Engineer: The target is prokaryotic phospholipase A2 from Streptomycetaceae.

Target sequence: MTRVRTALPALAVAVAAALGPGAAPVSAETPLQRADRLMTMGYAEFARQPHAAPFDWETDGCTGLDVARQATFRQACVQHDFGYGNYGPSSTLRLDPTDTRRAWIDKRFYQEMRQICTDQHGSDGQCMADAETIYGGVRLLGGLRW

Starting binder: MKKKKYTEEELLKEAIALYKKIKKNKKNPLEKIWKLMKILRELFKVDEGSEEALDAFDKFVDKYLNQ

Backbone model:
């Protein structure tokens, strides 16, 4: 009785263990795909992301806003700065330096500011009005920073 | 109620004039931006904070400010 055991060879085990990277596509993402994923996550999840290469993570928050609005919308502003700082014609990476992409980045900013209003301010009308006004500002003047 | 309605052409002219003022003097831009957005909401007949208001802004920028 020995057992020889069958211990079989784990062939089955080895086969199962060879799942390969197909189950984790992270290593297959391009920088543009990674940036798009970062820009489409919510503002709070974005704030928890490690500042990985190759992206520029520099941000000055909500430069141009008064102190109260900066405090309210800071995390959305930080995510918006990531968009301009990595996609735009003035960025090192220039992931997609087009007016269409800038408009998309600005719309994502608006969506996240509204989410802050819902999450943290009870969907207050002033918060929502501020979000729309700030969005108008980046649409009209954001080209100066792009 | 009195008819003080502005035509679409008058609203558009006022919006473009206000945009030019914003570009010329950037001091305190948020008040002027807020006024511009009120005009655009009236021009496109959309509610504050709606998706339609967002689209109206994009159309205004694309059609009249990228020239």
């Amino acid at each position: 009785m020995t057992r020889v055991r069958t211990a079989l060879p784990a062939l089955a085990v080895a086969v199962a263990a060879a799942l390969g990277p197909g189950a984790a596509p992270v290593s297959a993402e391009t920088p543009l795909q990674r940036a798009d994923r970062l820009m489409t996550m919510g503002y709070a999840e974005f704030a928890r992301q490690p500042h990985a290469a190759p992206f520029d993570w520099e941000t000055d928050g909500c430069t141009g806003l008064d102190v109260a609005r900066q405090a309210t919308f800071r995390q959305a502003c930080v995510q918006h700065d990531f968009g301009y700082g990595n996609y735009g014609p003035s960025s090192t990476l220039r992931l997609d330096p087009t007016d269409t992409r800038r408009a998309w980045i600005d719309k994502r900013f608006y969506q996240e500011m509204r989410q802050i209003c819902t999450d943290q301010h009870g969907s207050d009308g002033q918060c929502m009005a501020d979000a729309e006004t700030i969005y108008g500002g980046v649409r009209l003047l954001g080209g100066l920073r792009w | 109620m009195k008819k003080k309605k502005y035509t679409e052409e008058e609203l558009l002219k006022e919006a473009i004039a206000l945009y030019k003022k914003i570009k010329k003097n950037k001091k305190n831009p948020l008040e002027k931006i807020w006024k511009l957005m009120k005009i655009l909401r009236e021009l496109f007949k959309v509610d504050e904070g709606s998706e339609e208001a967002l689209d109206a802004f994009d159309k205004f920028v694309d059609k009249y400010l990228n020239q």

Analyst: Every structure and binding outcome here is a computed prediction, with no affinity measurement behind it.

Engineer: True or false: relative to the starting binder, F44L, G49N and L54Q together would favor binding.

Analyst: False; they are predicted to disfavor it. They sit in the binder's second helix, the following loop and the third helix, respectively. Neither design settles into a reliable pose, so contacts cannot explain the decline. The starting binder remains the running best.

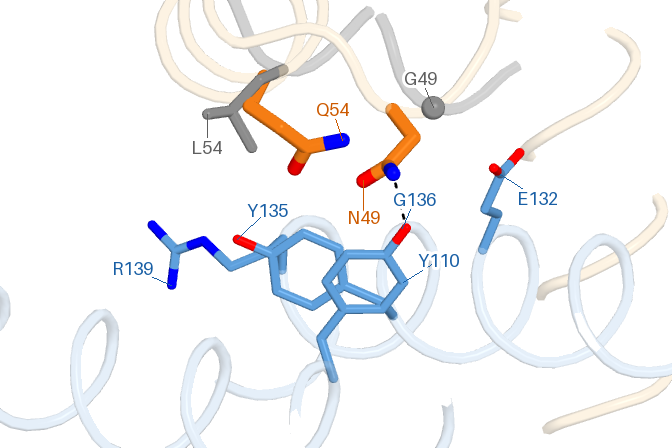
G49N and L54Q near target Y110, E132 and Y135, with the starting binder overlaid on the variant's pose, old side chains in gray, new ones in orange and target residues in blue. Dashes in these pictures mark polar contacts in a single prediction; the text counts only contacts that most of the models share.

Engineer: Determine whether binding rises after L54V alone.

Analyst: Yes, predicted binding rises sharply, and this becomes the running best. The binder now takes a defined pose, with V54 against the target's Y110, E132 and Y135. Valine is shorter than leucine but still hydrophobic, so it probably fits beside those aromatic rings while letting the third helix draw close.

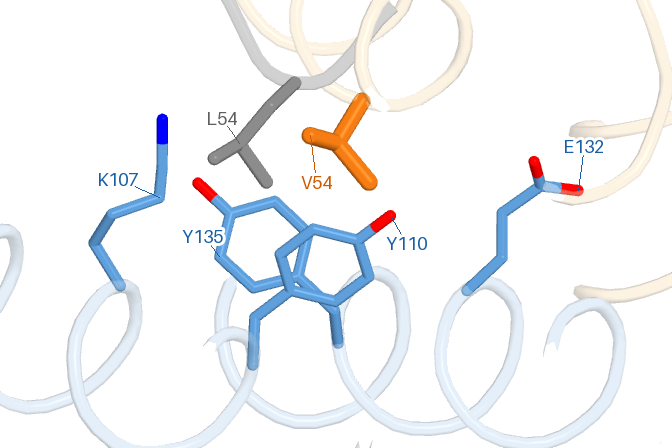
L54V with target K107, Y110, E132 and Y135.

Engineer: Would a variant with K26R, I33H and G49S bind less well than the running best?

Analyst: Yes, far less well in the prediction, and its placement becomes uncertain. In the running best, loop residue K26 lies against target L141 and L144, I33 in the second helix covers target T133 and G136, and G49 makes backbone hydrogen bonds to target R114 and E132. A polar histidine may suit the I33 site poorly, but the mutations cannot be judged separately.

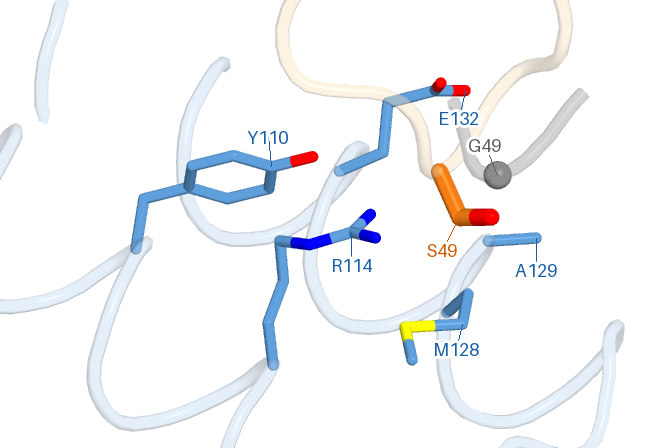
G49S near target R114, A129 and E132, with the variant overlaid on the earlier pose.

Engineer: True or false: A53S, F57L and V61I, all in the third helix, would favor binding.

Analyst: True, as predicted, and all three enter the running best. A53 only rests against target E132, whereas serine's hydroxyl allows hydrogen bonds to E132 and Y110. L57 keeps phenylalanine's contacts with target Y135 and R139 but gives up G136 and L140. The larger I61 meets L140, which valine only grazes. These gains seem to outweigh some packing lost by binder I22, E51 and D58, though no single mutation can take the credit.

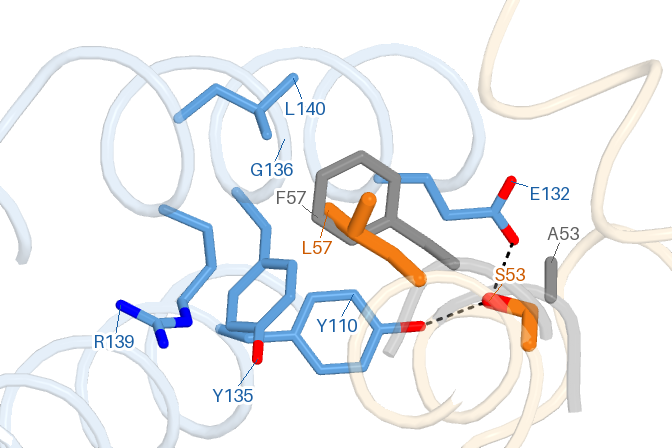
F57L and A53S with target Y110, E132, Y135 and R139.

Engineer: Determine whether binding rises after I22P, K23N and D58Y.

Analyst: No, it is predicted to fall steeply, leaving no dependable pose. In the first helix, I22 normally contacts target L141, and K23 hydrogen bonds to the backbone of target L140. D58 forms a salt bridge with target K107 and a hydrogen bond to target Y135. Proline may disrupt the helix, asparagine has less reach than lysine, and tyrosine lacks the charge for that bridge.

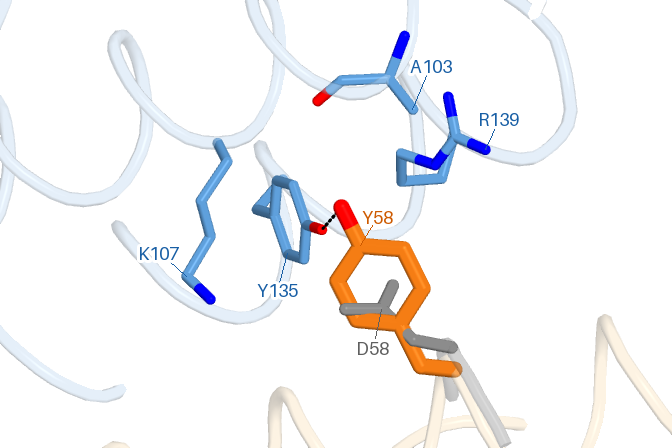
D58Y with target K107, Y135 and R139.

Engineer: Would the Y19L, I33A and S50R variant bind less well than the running best?

Analyst: Yes, it is expected to bind much less well. The smaller L19 and A33 only skim surfaces their predecessors cover: target L140 for Y19, and T133 and G136 for I33. R50 loses the loop's backbone hydrogen bonds from S50 to target Y110 and R114. Binder L36 gains contact with L140, but K23's hydrogen bond and D55's salt bridge to target K107 disappear, suggesting a generally looser interface.

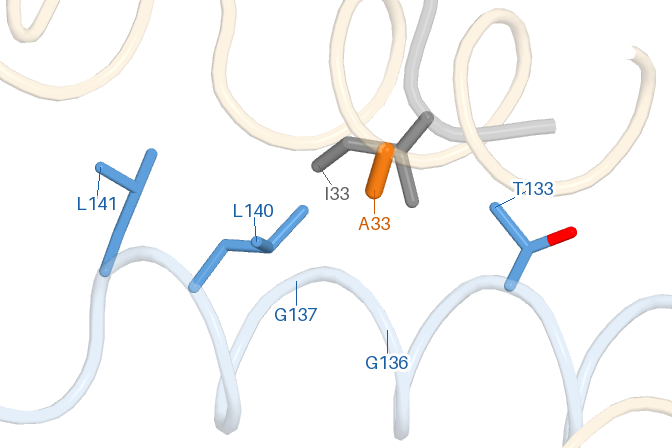
I33A with target T133, G136 and L140.

Engineer: True or false: L57N by itself would favor binding.

Analyst: False; the prediction strongly disfavors it. Leucine lies against target Y135 and R139, while asparagine merely brushes G136 and R139. Binder K23, I33 and S50 also lose contacts, although W34 gains one with target T133. A polar amide probably cannot replace leucine's hydrophobic surface against the tyrosine ring and the arginine's carbon chain.

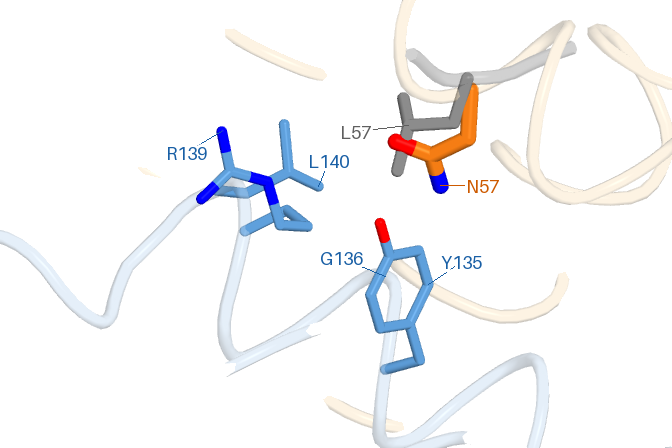
L57N with target Y135, G136 and R139.

Engineer: Determine whether binding rises after I33S, M37H and V54K.

Analyst: No, computed binding drops a long way, and the pose is no longer trustworthy. All three swap hydrophobic side chains for polar ones. I33 is the cover for target T133 and G136, and M37, a turn along the second helix, lightly touches target E132 and G136. Lysine at 54 would bring length and positive charge into valine's site beside target K107, a plausible part of the damage.

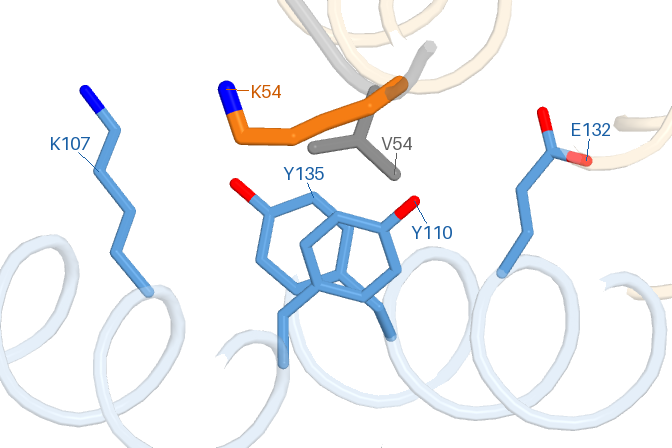
V54K with target K107, Y110, E132 and Y135.

Engineer: Would the S53A, V54I and I61V variant bind less well than the running best?

Analyst: Yes, less well according to the prediction. A53 loses serine's hydrogen bonds to target Y110 and E132, and V61 largely withdraws from target L140. I54 retains target K107, Y110 and Y135 but misses E132. Some loop hydrogen bonds and D55's salt bridge go too. This fits a preference for serine at 53 and isoleucine at 61, though the extra bulk at 54 may contribute.

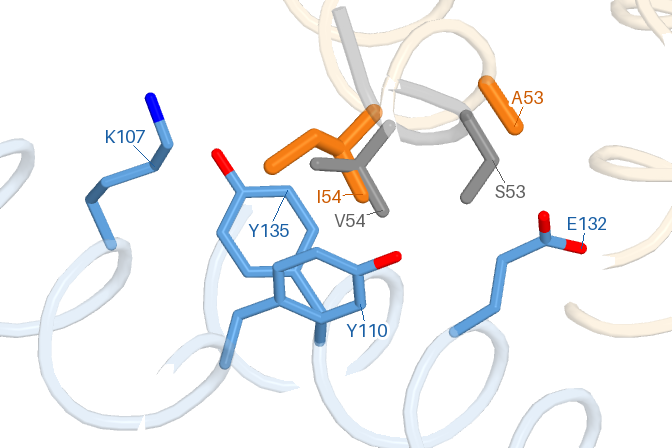
V54I and S53A with target K107, Y110, E132 and Y135.

Engineer: True or false: E48T, E51K and L57F would favor binding.

Analyst: False; modelled binding declines. In the loop, T48 removes a negative charge near target E132 and contacts target A129, which looks helpful. However, K51 puts positive charge near target R114, which glutamate touches lightly. F57 reaches target G136 and L140 but leaves Y135, and binder I22 loses target L141. The charge reversal or the larger ring may cost more than threonine gains.

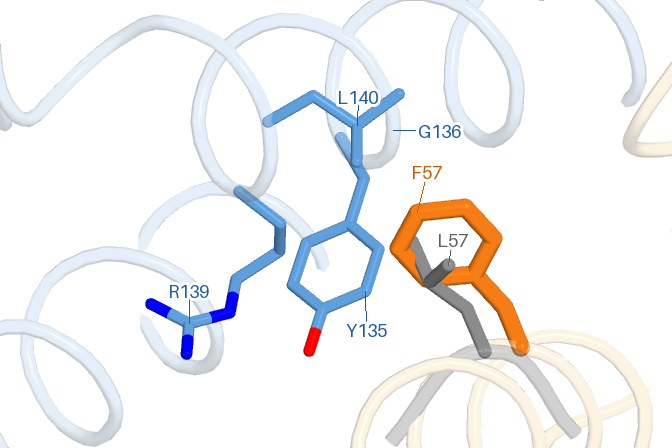
L57F with target Y135, G136, R139 and L140.

Engineer: Determine whether binding rises after I33V, E48P and S50L.

Analyst: No, a large fall is predicted, with no convincing pose. Valine offers less surface than I33 for target T133 and G136. Proline removes E48's like charge near target E132, but it restricts the backbone, and together with leucine it could reshape the loop through which S50 bonds to target Y110 and R114.

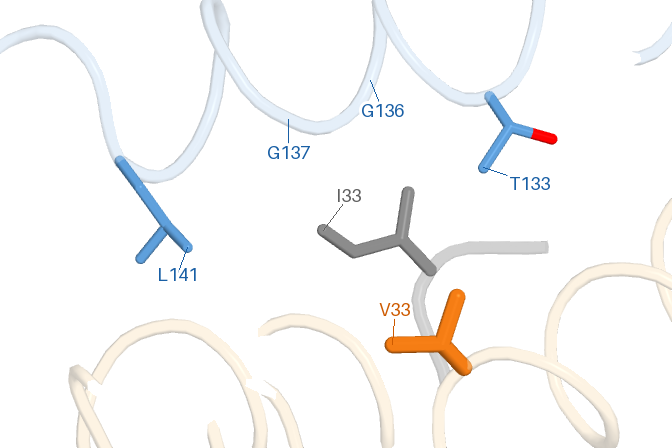
I33V near target T133 and G136, with the variant overlaid on the earlier pose.

Engineer: Would the M37Y variant bind less well than the running best?

Analyst: Yes, far less well, by prediction. Yet tyrosine makes fuller contact with target E132 and G136 than methionine does, and hydrogen bonds to E132's backbone. Elsewhere, binder E51 gains contact with target R114 while S50 loses its bond to target Y110. The contacts do not explain so large a drop; perhaps the rigid ring shifts how the binder sits.

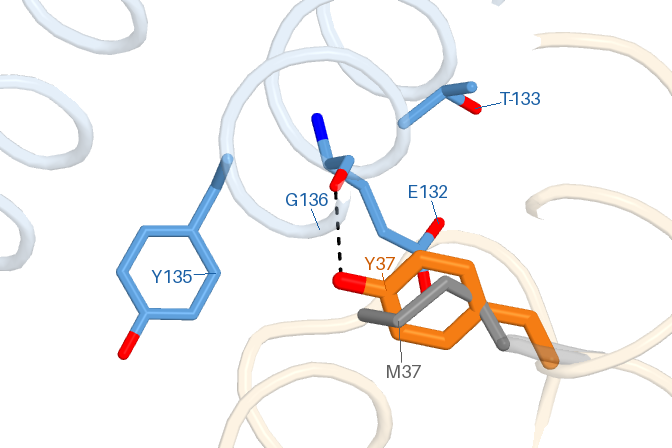
M37Y with target E132, T133 and G136.

Engineer: True or false: L36V, E51A and L57F would favor binding.

Analyst: False; they are predicted to weaken it greatly. V36, in the second helix, loses leucine's faint contact with target L140. A51 stays marginally in touch with target Y110 and R114, without glutamate's charge. F57 adds target G136 and L140 to leucine's contacts, but binder K23 loses its hydrogen bond to L140. Again phenylalanine's broader contact comes without an improvement, though its share of the loss is unclear.

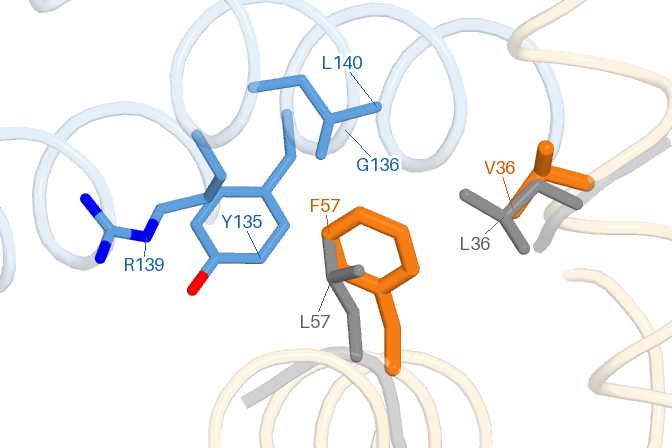
L57F and L36V with target Y135, G136, R139 and L140.

Engineer: Determine whether binding rises after G49A, S50T and L65K.

Analyst: Yes, predicted binding rises, and the running best takes all three. A49 keeps glycine's backbone bond to target R114 and trades the one to E132 for packing against M128, A129 and E132. T50 keeps the backbone bond to target Y110 but not R114, and binder E51 gains one to Y110. Binder I22 also regains target L140. Position 65, late in the third helix, has no lasting contact either way. Alanine's methyl plausibly fills a small gap, but its effect is not isolated.

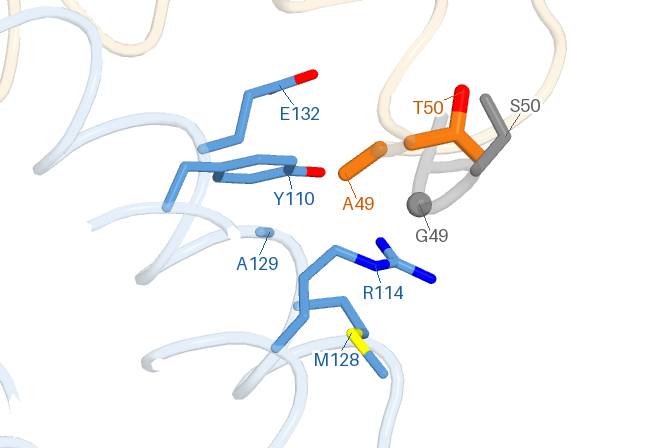
G49A and S50T with target Y110, R114, M128, A129 and E132.

Engineer: Would the K2S, K5N and M37Y variant bind less well than the running best?

Analyst: Yes, the prediction is much weaker binding. Binder positions 2 and 5, in the N-terminal tail, have no persistent target contact before or after. M37 now rests against target E132; tyrosine adds a bond to that residue's backbone and contact with T133. Meanwhile binder A49 loses target R114 and M128, and E51 loses its bond to Y110. Tyrosine is the likely cause, given its effect alone.

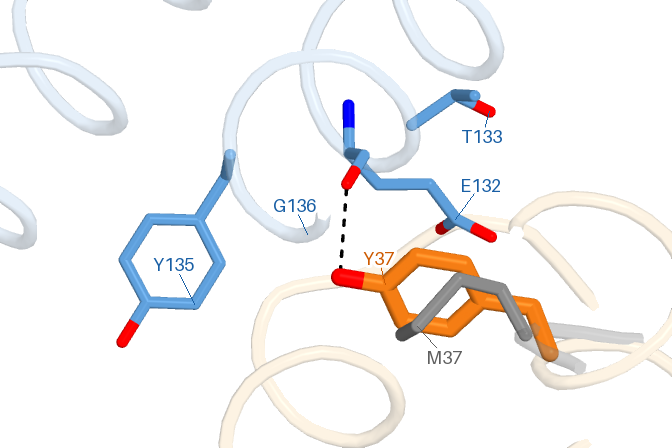
M37Y with target E132, T133 and G136.

Engineer: True or false: K4E, K23I and M37Y would favor binding.

Analyst: False; computed binding is far poorer. Binder position 4 stays clear of the target, and I23 replaces lysine's hydrogen bond to target L140 with nonpolar contact. Y37 again bonds to target E132's backbone while others slip: binder A49 from E132, E51 from Y110 and L57 from R139. The ring seems to gain its contacts at the expense of the surrounding interface.

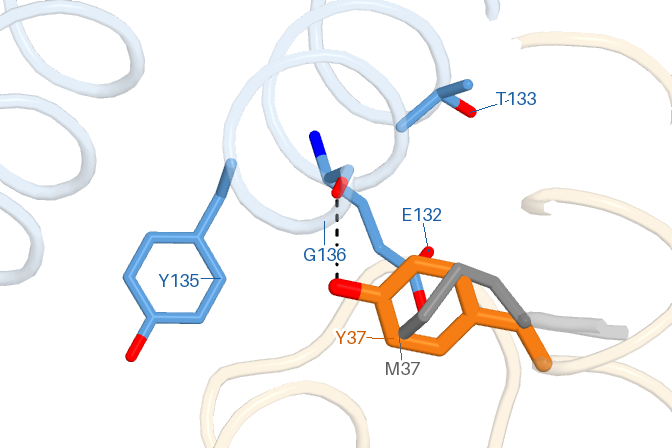
M37Y with target E132, Y135 and G136.

Engineer: Determine whether binding rises after K26A.

Analyst: No, predicted binding stays about flat, and the running best is unchanged. Alanine in this loop keeps lysine's contact with target L141 and loses L144. That suggests the charge and long reach add little here.

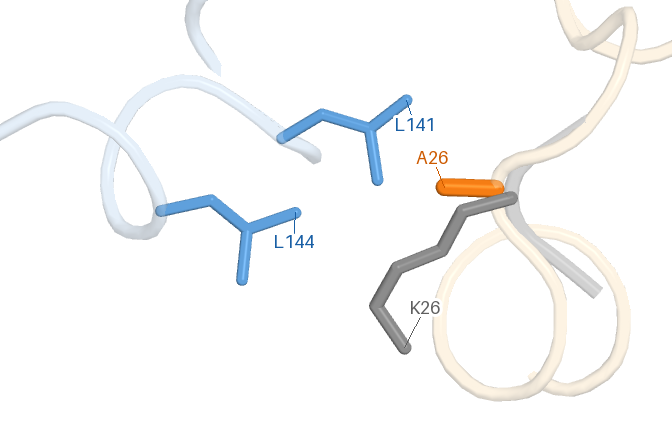
K26A with target L141 and L144.

Engineer: Which design is best overall?

Analyst: The one carrying G49A, S50T, A53S, L54V, F57L, V61I and L65K. It has a confidently modelled interface and is predicted to bind far better than the start.

Final binder: MKKKKYTEEELLKEAIALYKKIKKNKKNPLEKIWKLMKILRELFKVDEATEESVDALDKFIDKYKNQ

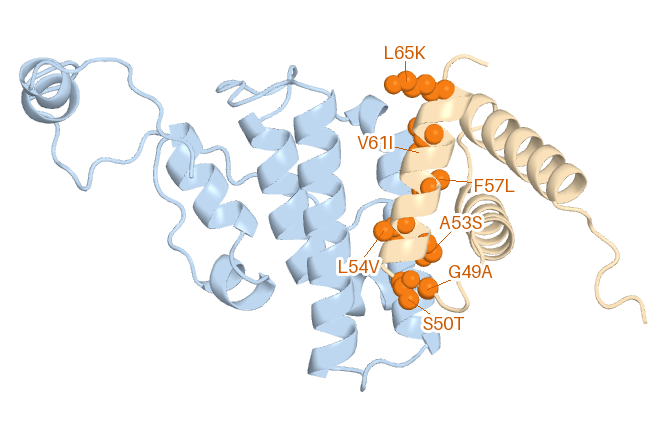
The final complex, with the target in pale blue, the binder in pale orange and side chains that differ from the start as orange spheres.

Engineer: What does this target want from a binder?

Analyst: The predictions favor compact hydrophobic side chains against the target's Y110 and its helix from E132 to L141. The clearest cases are binder V54, which beats leucine, and L57, which beats asparagine. Binder I33 covers target T133 and G136, while Y19, I22 and I61 gather around target L140, though the evidence for these comes from combined mutations.

Polar partners complete the modelled interface. Binder D55 and D58 pair with target K107, and D58 also with R139. Binder R41 and S53 engage target E132, and K23 bonds to L140's backbone. Small residues at binder 49 and 50 accompany backbone bonds to target R114 and Y110, while position 26 tolerates alanine.

The predictions argue against tyrosine at 37 and asparagine at 57 and, less directly, against polar residues at 33 or 54, shrinking I33, or removing D58's charge. They favor side chains that fit without disturbing their neighbors over those that simply touch more of the target.